# Shaping a minibinder against a class I methyltransferase

The target is a class I SAM-dependent methyltransferase from Actinomycetes, and the binder is a 74-residue minibinder. All structures and binding outcomes here come from prediction rather than experiment.

Target sequence: MTWNGDEYQARFDRIAAEGGDVHGEAALVRSFAPATVLDAGCGTGRVAIELARHEIAVVGVDVDEAMLATARRRAPQIRWHRHDLAGLDLGLLFDVVVMAGNVPLFTAPGTEAALVAGVAGHVRPGGRLVAGFSLDRGYTLADYDAHCRAAGLALEARYATWSRAPFADGDYAVSVHRKP

Starting design: MSLERQIDVLKTQLRIDKKYLAFLQQRVRRAEEDGLPSDELRAQVAEDEAVIAELKTAIVTVGRELRDAQREAQ

This is the structural model for those sequences.
């Protein structure tokens, strides 16, 4: 499936018009008071741009050039990198790495462990990996937690929403893992 | 956002991009020592050098605005 960045942004604008909280991701990430954030799978830059508006140094990474073209037009002052998240190595560490928008669900089947290892490798000691994704598409929390554990991260918190609603075995989870 | 905070964010971003530049330059050296193609890596180096130059310019510009604002407050 090929998306251009403007069509992707129109989807987010439609979700916001339907009453969705498209900025809940940034609010949760900001609650950890990070100075630096990697937006892993940043798409057109919605989360990265909101974080940067709140005095955070942000780097965005996505494999999709069309998405990044839109992100660059919106916020040329933010650093945008085109990379596959599986095997990602920027040589950088961040206070928080965030995967918003079902990022593990968009990698080729069987590459989820490599994707988690790639993004987790950019979490500084004492930092966090934050991810939200739908649970009805075969990639389970048990799989995700095992992949995070293999990458040296421990589960710190789990919510049903980006607004910290209690998790009660629903079809969506937001998980916070910490690097000791 | 205050001008002081803008400068702090820009300086943090500059530190990140300088570290990334060093990382890319190491990859160029490794590739060329091994006789492997380096054109794409060198293009990334040039792009990051341009980003660093823009950040340095932005820091100077915002620094001037801060000094001007401080002068008017006297």
């Amino acid at each position: 499936m090929t998306w251009n960045g403007d069509e992707y942004q129109a989807r987010f604008d439609r979700i916001a018009a339907e009453g969705g909280d498209v900025h809940g991701e940034a609010a949760l990430v900001r609650s950890f008071a990070p100075a630096t954030v990697l937006d892993a799978g940043c798409g057109t830059g919605r989360v990265a741009i909101e974080l940067a508006r709140h005095e955070i140094a942000v780097v965005g990474v996505d494999v999709d050039e069309a998405m990044l073209a839109t992100a660059r037009r919106r916020a040329p002052q933010i650093r945008w990198h085109r990379h596959d998240l599986a095997g990602l190595d920027l040589g950088l560490l961040f206070d928080v790495v965030v995967m918003a928008g079902n990022v593990p669900l968009f990698t080729a089947p069987g590459t989820e462990a490599a994707l988690v290892a790639g993004v987790a490798g950019h979490v500084r000691p004492g930092g966090r990996l934050v991810a939200g994704f739908s649970l009805d598409r075969g990639y389970t929390l048990a799989d995700y937690d095992a992949h995070c554990r293999a990458a040296g991260l421990a589960l710190e918190a789990r919510y049903a929403t980006w607004s910290r609603a209690p998790f009660a075995d629903g079809d969506y989870a937001v998980s916070v893992h910490r690097k000791p | 956002m205050s001008l002081e905070r803008q400068i702090d964010v820009l300086k943090t971003q500059l530190r990140i991009d300088k570290k990334y530049l060093a990382f890319l330059q190491q990859r160029v050296r490794r590739a060329e020592e091994d006789g492997l193609p380096s054109d794409e890596l060198r293009a990334q180096v040039a792009e990051d050098e341009a980003v660093i130059a823009e950040l340095k310019t932005a820091i100077v510009t915002v620094g001037r605005e801060l000094r001007d604002a401080q002068r008017e407050a006297q």

The binder's first helix lies across the target's strands and loops. At one end, binder M1, R5 and V9 gather around target E55. Midway, binder T12 meets target A57, and I16 meets target T36 and L92. Farther along, binder Y20, F23 and R27 face the target loop from D89 to L92. Target R79 sits between binder D17 on the first helix and D48 and V51 on the second.

Each step mutates the reference, the best binder so far.

## Step 1: M1R, Y20S

M1R with Y20S is predicted to bind far worse than the start. Binder residue 1 lets go of target E55. Serine 20 hydrogen-bonds to target R79 and the L90 backbone, but gives up the tyrosine's packing against H81 and L90, and binder D17 loses its salt bridge. New polar contacts, here and elsewhere, apparently cannot repay these losses.

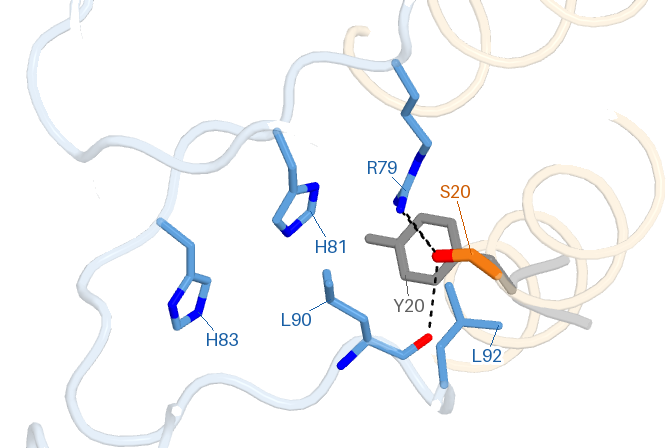
Y20S, with the old side chain gray, the new one orange, and target R79, H81, H83, L90 and L92 blue. In every panel, a dashed line is a polar contact in that particular model; the discussion ignores those that don't recur across predictions.

## Step 2: Y20H, F23H

Y20H and F23H are predicted to improve binding. Binder H20 leaves target H81 but still rests on L90 and L92. Binder H23 keeps the packing along target D89 to G91 and adds a hydrogen bond to D89. A ring that also donates a hydrogen bond plausibly suits this partly acidic loop. Both mutations enter the reference.

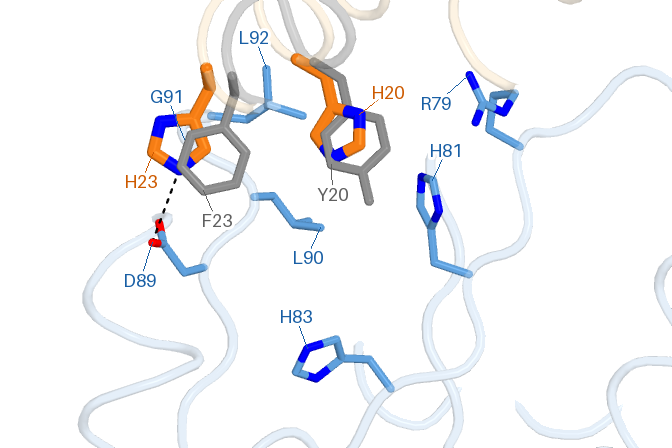
Y20H and F23H beside target H81 and D89 to L92.

## Step 3: K19P, E47D, V51Y

Together, K19P, E47D and V51Y are predicted to be strongly deleterious. On the second helix, D47 gains a salt bridge to target R79 and Y51 reaches the target Q77 backbone, while binder D17 loses R79. Proline 19 still touches target L92, but it lacks a backbone NH and may distort the first helix.

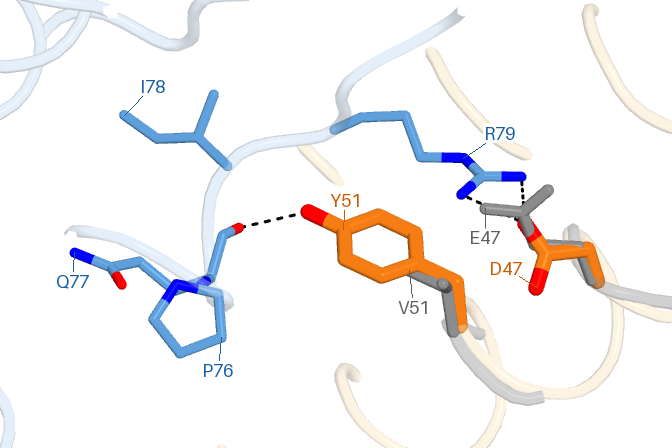
E47D and V51Y near target Q77 and R79, with the old binder superposed on the new pose.

## Step 4: D17E, R27K

The design with D17E and R27K is predicted to bind more tightly. Binder E17 preserves the salt bridge to target R79, and binder E47 now joins it. Where R27 only grazes target D89 in the reference, K27 forms a salt bridge and a hydrogen bond to its backbone. Better charge pairing at either site could explain the gain, and both mutations are kept.

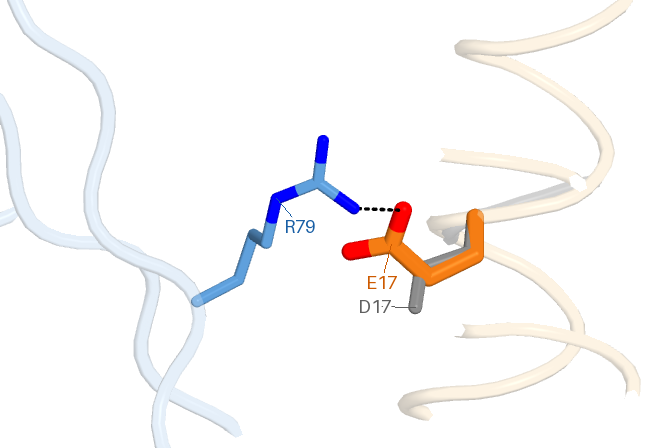
D17E beside target R79.

## Step 5: E17D, H23W, D48R

E17D, H23W and D48R are predicted to impair binding severely. No reliable pose emerges, so only the old contacts offer clues. D48R puts a positive charge where an acid pairs with target R79, E17D shortens another partner of that arginine, and tryptophan may be too bulky against target D89 to G91.

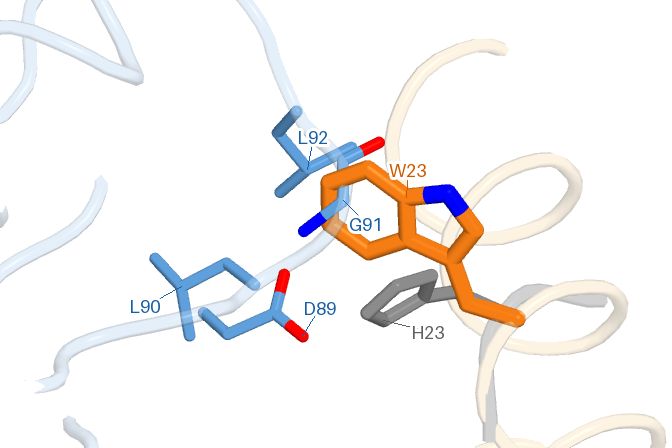
H23W against target D89 to L92, overlaid on the reference pose.

## Step 6: R5H, I16P, K19Y

With R5H, I16P and K19Y, the binder is predicted to bind much more weakly. Its placement becomes uncertain. Histidine is probably a poor substitute in the salt bridge to target E55, and the other mutations replace residues resting on target L92. Proline in mid-helix is a further suspect.

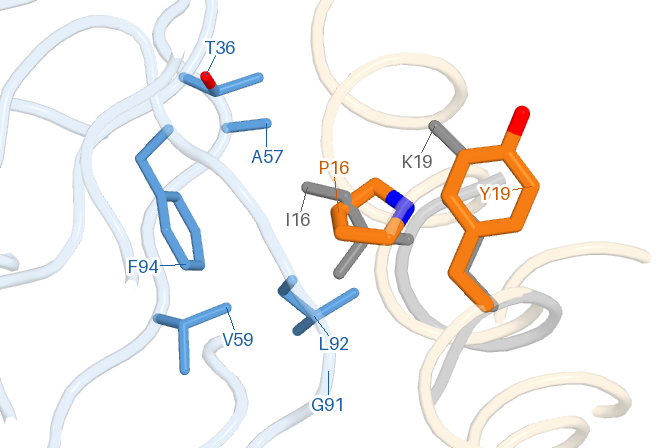
I16P and K19Y near target T36 and L92, placed on the reference pose.

## Step 7: H20W, K27H

The pair H20W and K27H is predicted to be highly deleterious, and the binder finds no dependable position. Tryptophan may crowd the spot that binder H20 occupies on target L90 and L92. The shorter, mostly uncharged histidine is unlikely to reproduce the lysine's salt bridge to target D89.

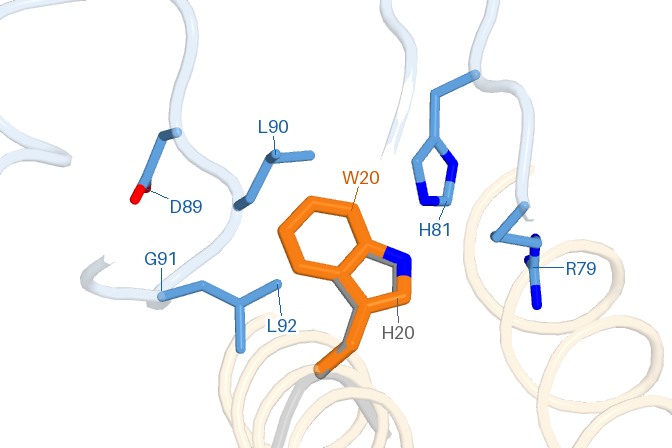
H20W near target H81, L90 and L92, shown in the reference pose.

## Step 8: R5K, D48M

R5K plus D48M is predicted to bind far worse, again without a trustworthy pose. Lysine retains the charge facing target E55, though with less reach and different hydrogen-bonding geometry. Methionine removes an acidic partner of target R79. Either could be responsible.

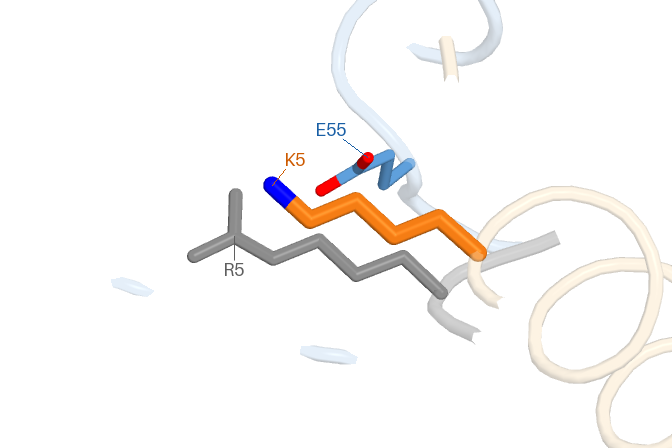
R5K beside target E55.

## Step 9: Q13T, E47W, V51M

Combining Q13T, E47W and V51M is predicted to impair binding greatly. Binder T13 scarcely reaches target A57, which the glutamine contacts. Binder W47 lies against target R79 without the former salt bridge, and M51 loses steady contact. The binder shifts and picks up target M1 and W3, apparently too little compensation.

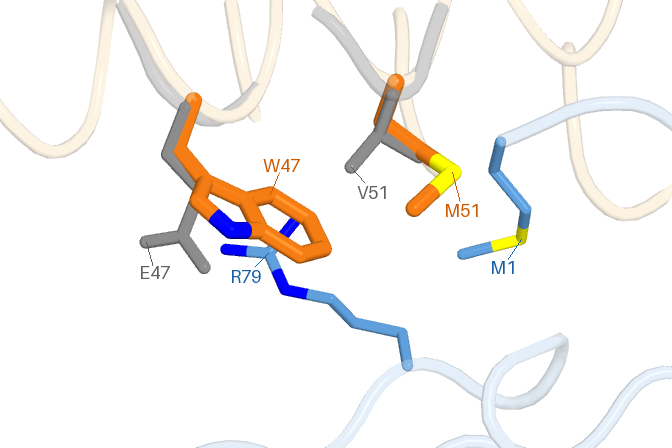
E47W and V51M near target M1 and R79, with the old binder superposed on the new pose.

## Step 10: Q13M, I16L, E49K

Q13M, I16L and E49K are predicted to be beneficial. Binder M13 keeps target A57 and extends to W3, L16 keeps target L92 but leaves T36, and residue 49 has no stable contact in either form. Binder L10 and A58 also settle against target W3, and the binder M1 backbone hydrogen-bonds to target Q9. A nonpolar cluster around the tryptophan is a plausible cause, though no mutation is tested alone. All three join the reference.

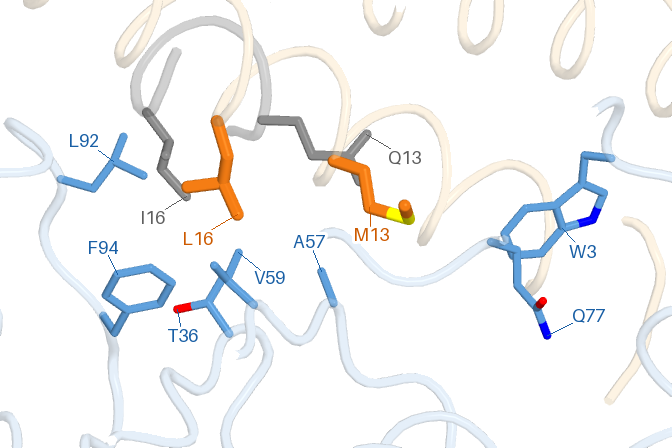
Q13M and I16L among target W3, T36, A57 and L92.

## Step 11: L16E, H23F

The L16E, H23F variant is predicted to bind far more weakly, and it cannot be placed with confidence. Glutamate would bring a charge against nonpolar target L92, likely at a cost in desolvation. Phenylalanine cannot make the histidine's hydrogen bonds to target D89.

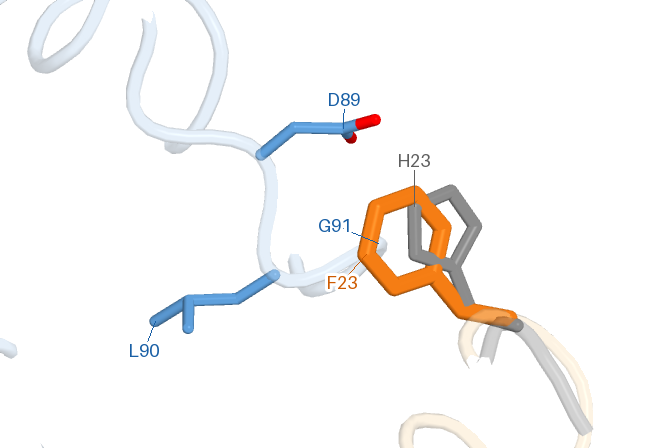
H23F beside target D89, L90 and G91, overlaid on the reference pose.

## Step 12: R5K, K27Y

R5K and K27Y are predicted to be strongly deleterious. Binder K5 maintains the salt bridge to target E55, whereas Y27 offers target D89 only a hydrogen bond. The pose moves, separating binder M1 from target Q9 and binder A58 from target W3. The lost charge is a tempting explanation, but R5K also appears in step 8 and may contribute.

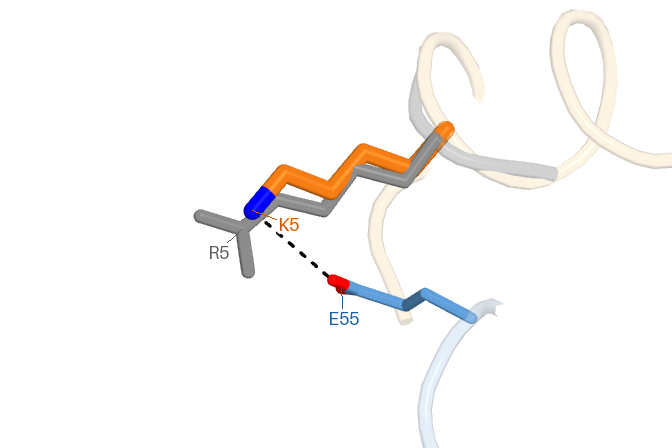
R5K facing target E55.

## Step 13: H20Y, H23F

H20Y with H23F is predicted to be roughly neutral, so the reference stands. Binder Y20 regains target H81, while F23 keeps the loop packing without hydrogen bonds. Binder K27 loses its salt bridge, L16 and K19 leave target L92, and L16 meets target T36. Undoing step 2 thus costs little here, which the contacts do not readily explain. The histidines' advantage may depend on the surrounding sequence.

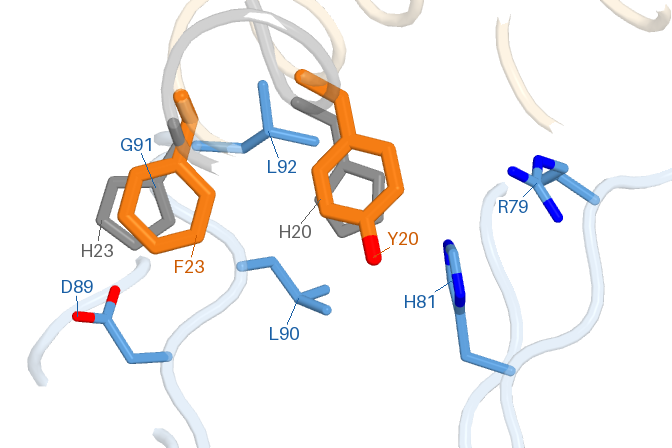
H20Y and H23F near target H81 and D89 to L92.

## Step 14: M1F, H20E, H23F

M1F, H20E and H23F are predicted to impair binding sharply, leaving no credible pose. Because F23 is tolerated in step 13, suspicion falls more on the others. Glutamate replaces a ring against target L90 and L92 and could repel nearby D89, while M1F alters the residue touching target Q9 and E55.

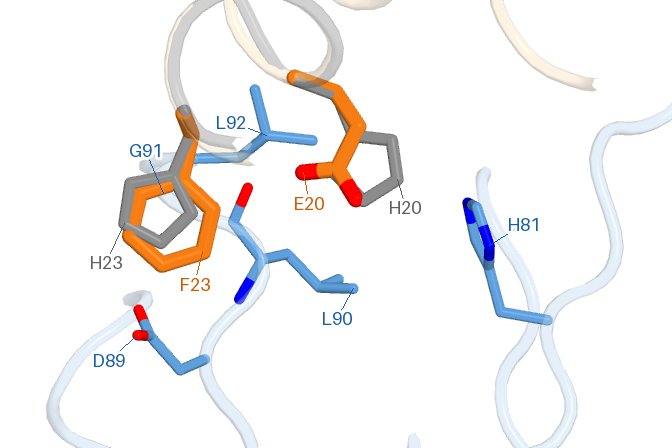
H20E and H23F near target H81 and D89 to L92, placed on the reference pose.

## Step 15: D48N, A58F, T61A

The variant carrying D48N, A58F and T61A is predicted to bind worse. Uncharged N48 forfeits the salt bridge to target R79. Binder F58 contacts target Y8 instead of W3, and A61 loses the threonine's faint touch on W3. Binder M1, L10 and L16 also lose contacts, although H20 gains a hydrogen bond to the target L90 backbone. Both lost charge and added bulk may matter.

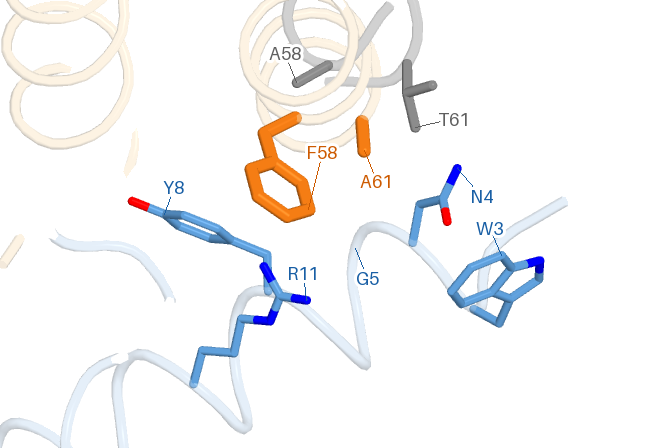
A58F and T61A near target W3 and Y8.

## What this target wants

The best design is the reference from step 10, which carries Q13M, I16L, D17E, Y20H, F23H, R27K and E49K. It is predicted to bind far better than the start.

Final design: MSLERQIDVLKTMLRLEKKHLAHLQQKVRRAEEDGLPSDELRAQVAEDKAVIAELKTAIVTVGRELRDAQREAQ

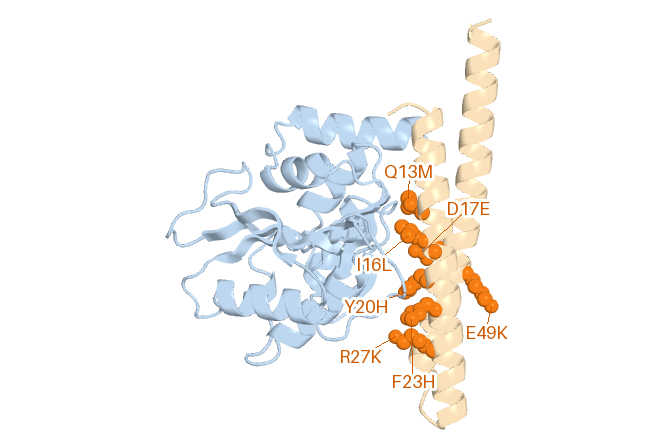
The final complex, with the target pale blue, the binder pale orange and side chains that differ from the start as orange spheres.

The predictions favor complementary charges: acids at binder positions 17, 47 and 48 around target R79, lysine at 27 facing target D89, and arginine at 5 facing target E55. They also favor nonpolar packing, with binder L10, M13 and a small A58 around target W3, and binder L16 on target L92. Positions 20 and 23 suit medium-sized rings, either the histidine pair or, in the final background, tyrosine and phenylalanine.

They disfavor proline in the first helix, acids at 16 or 20, tryptophan at 20 or 23, and removal of the charges that pair with target R79 and D89. Since every step combines mutations, each of these single-position preferences remains an inference.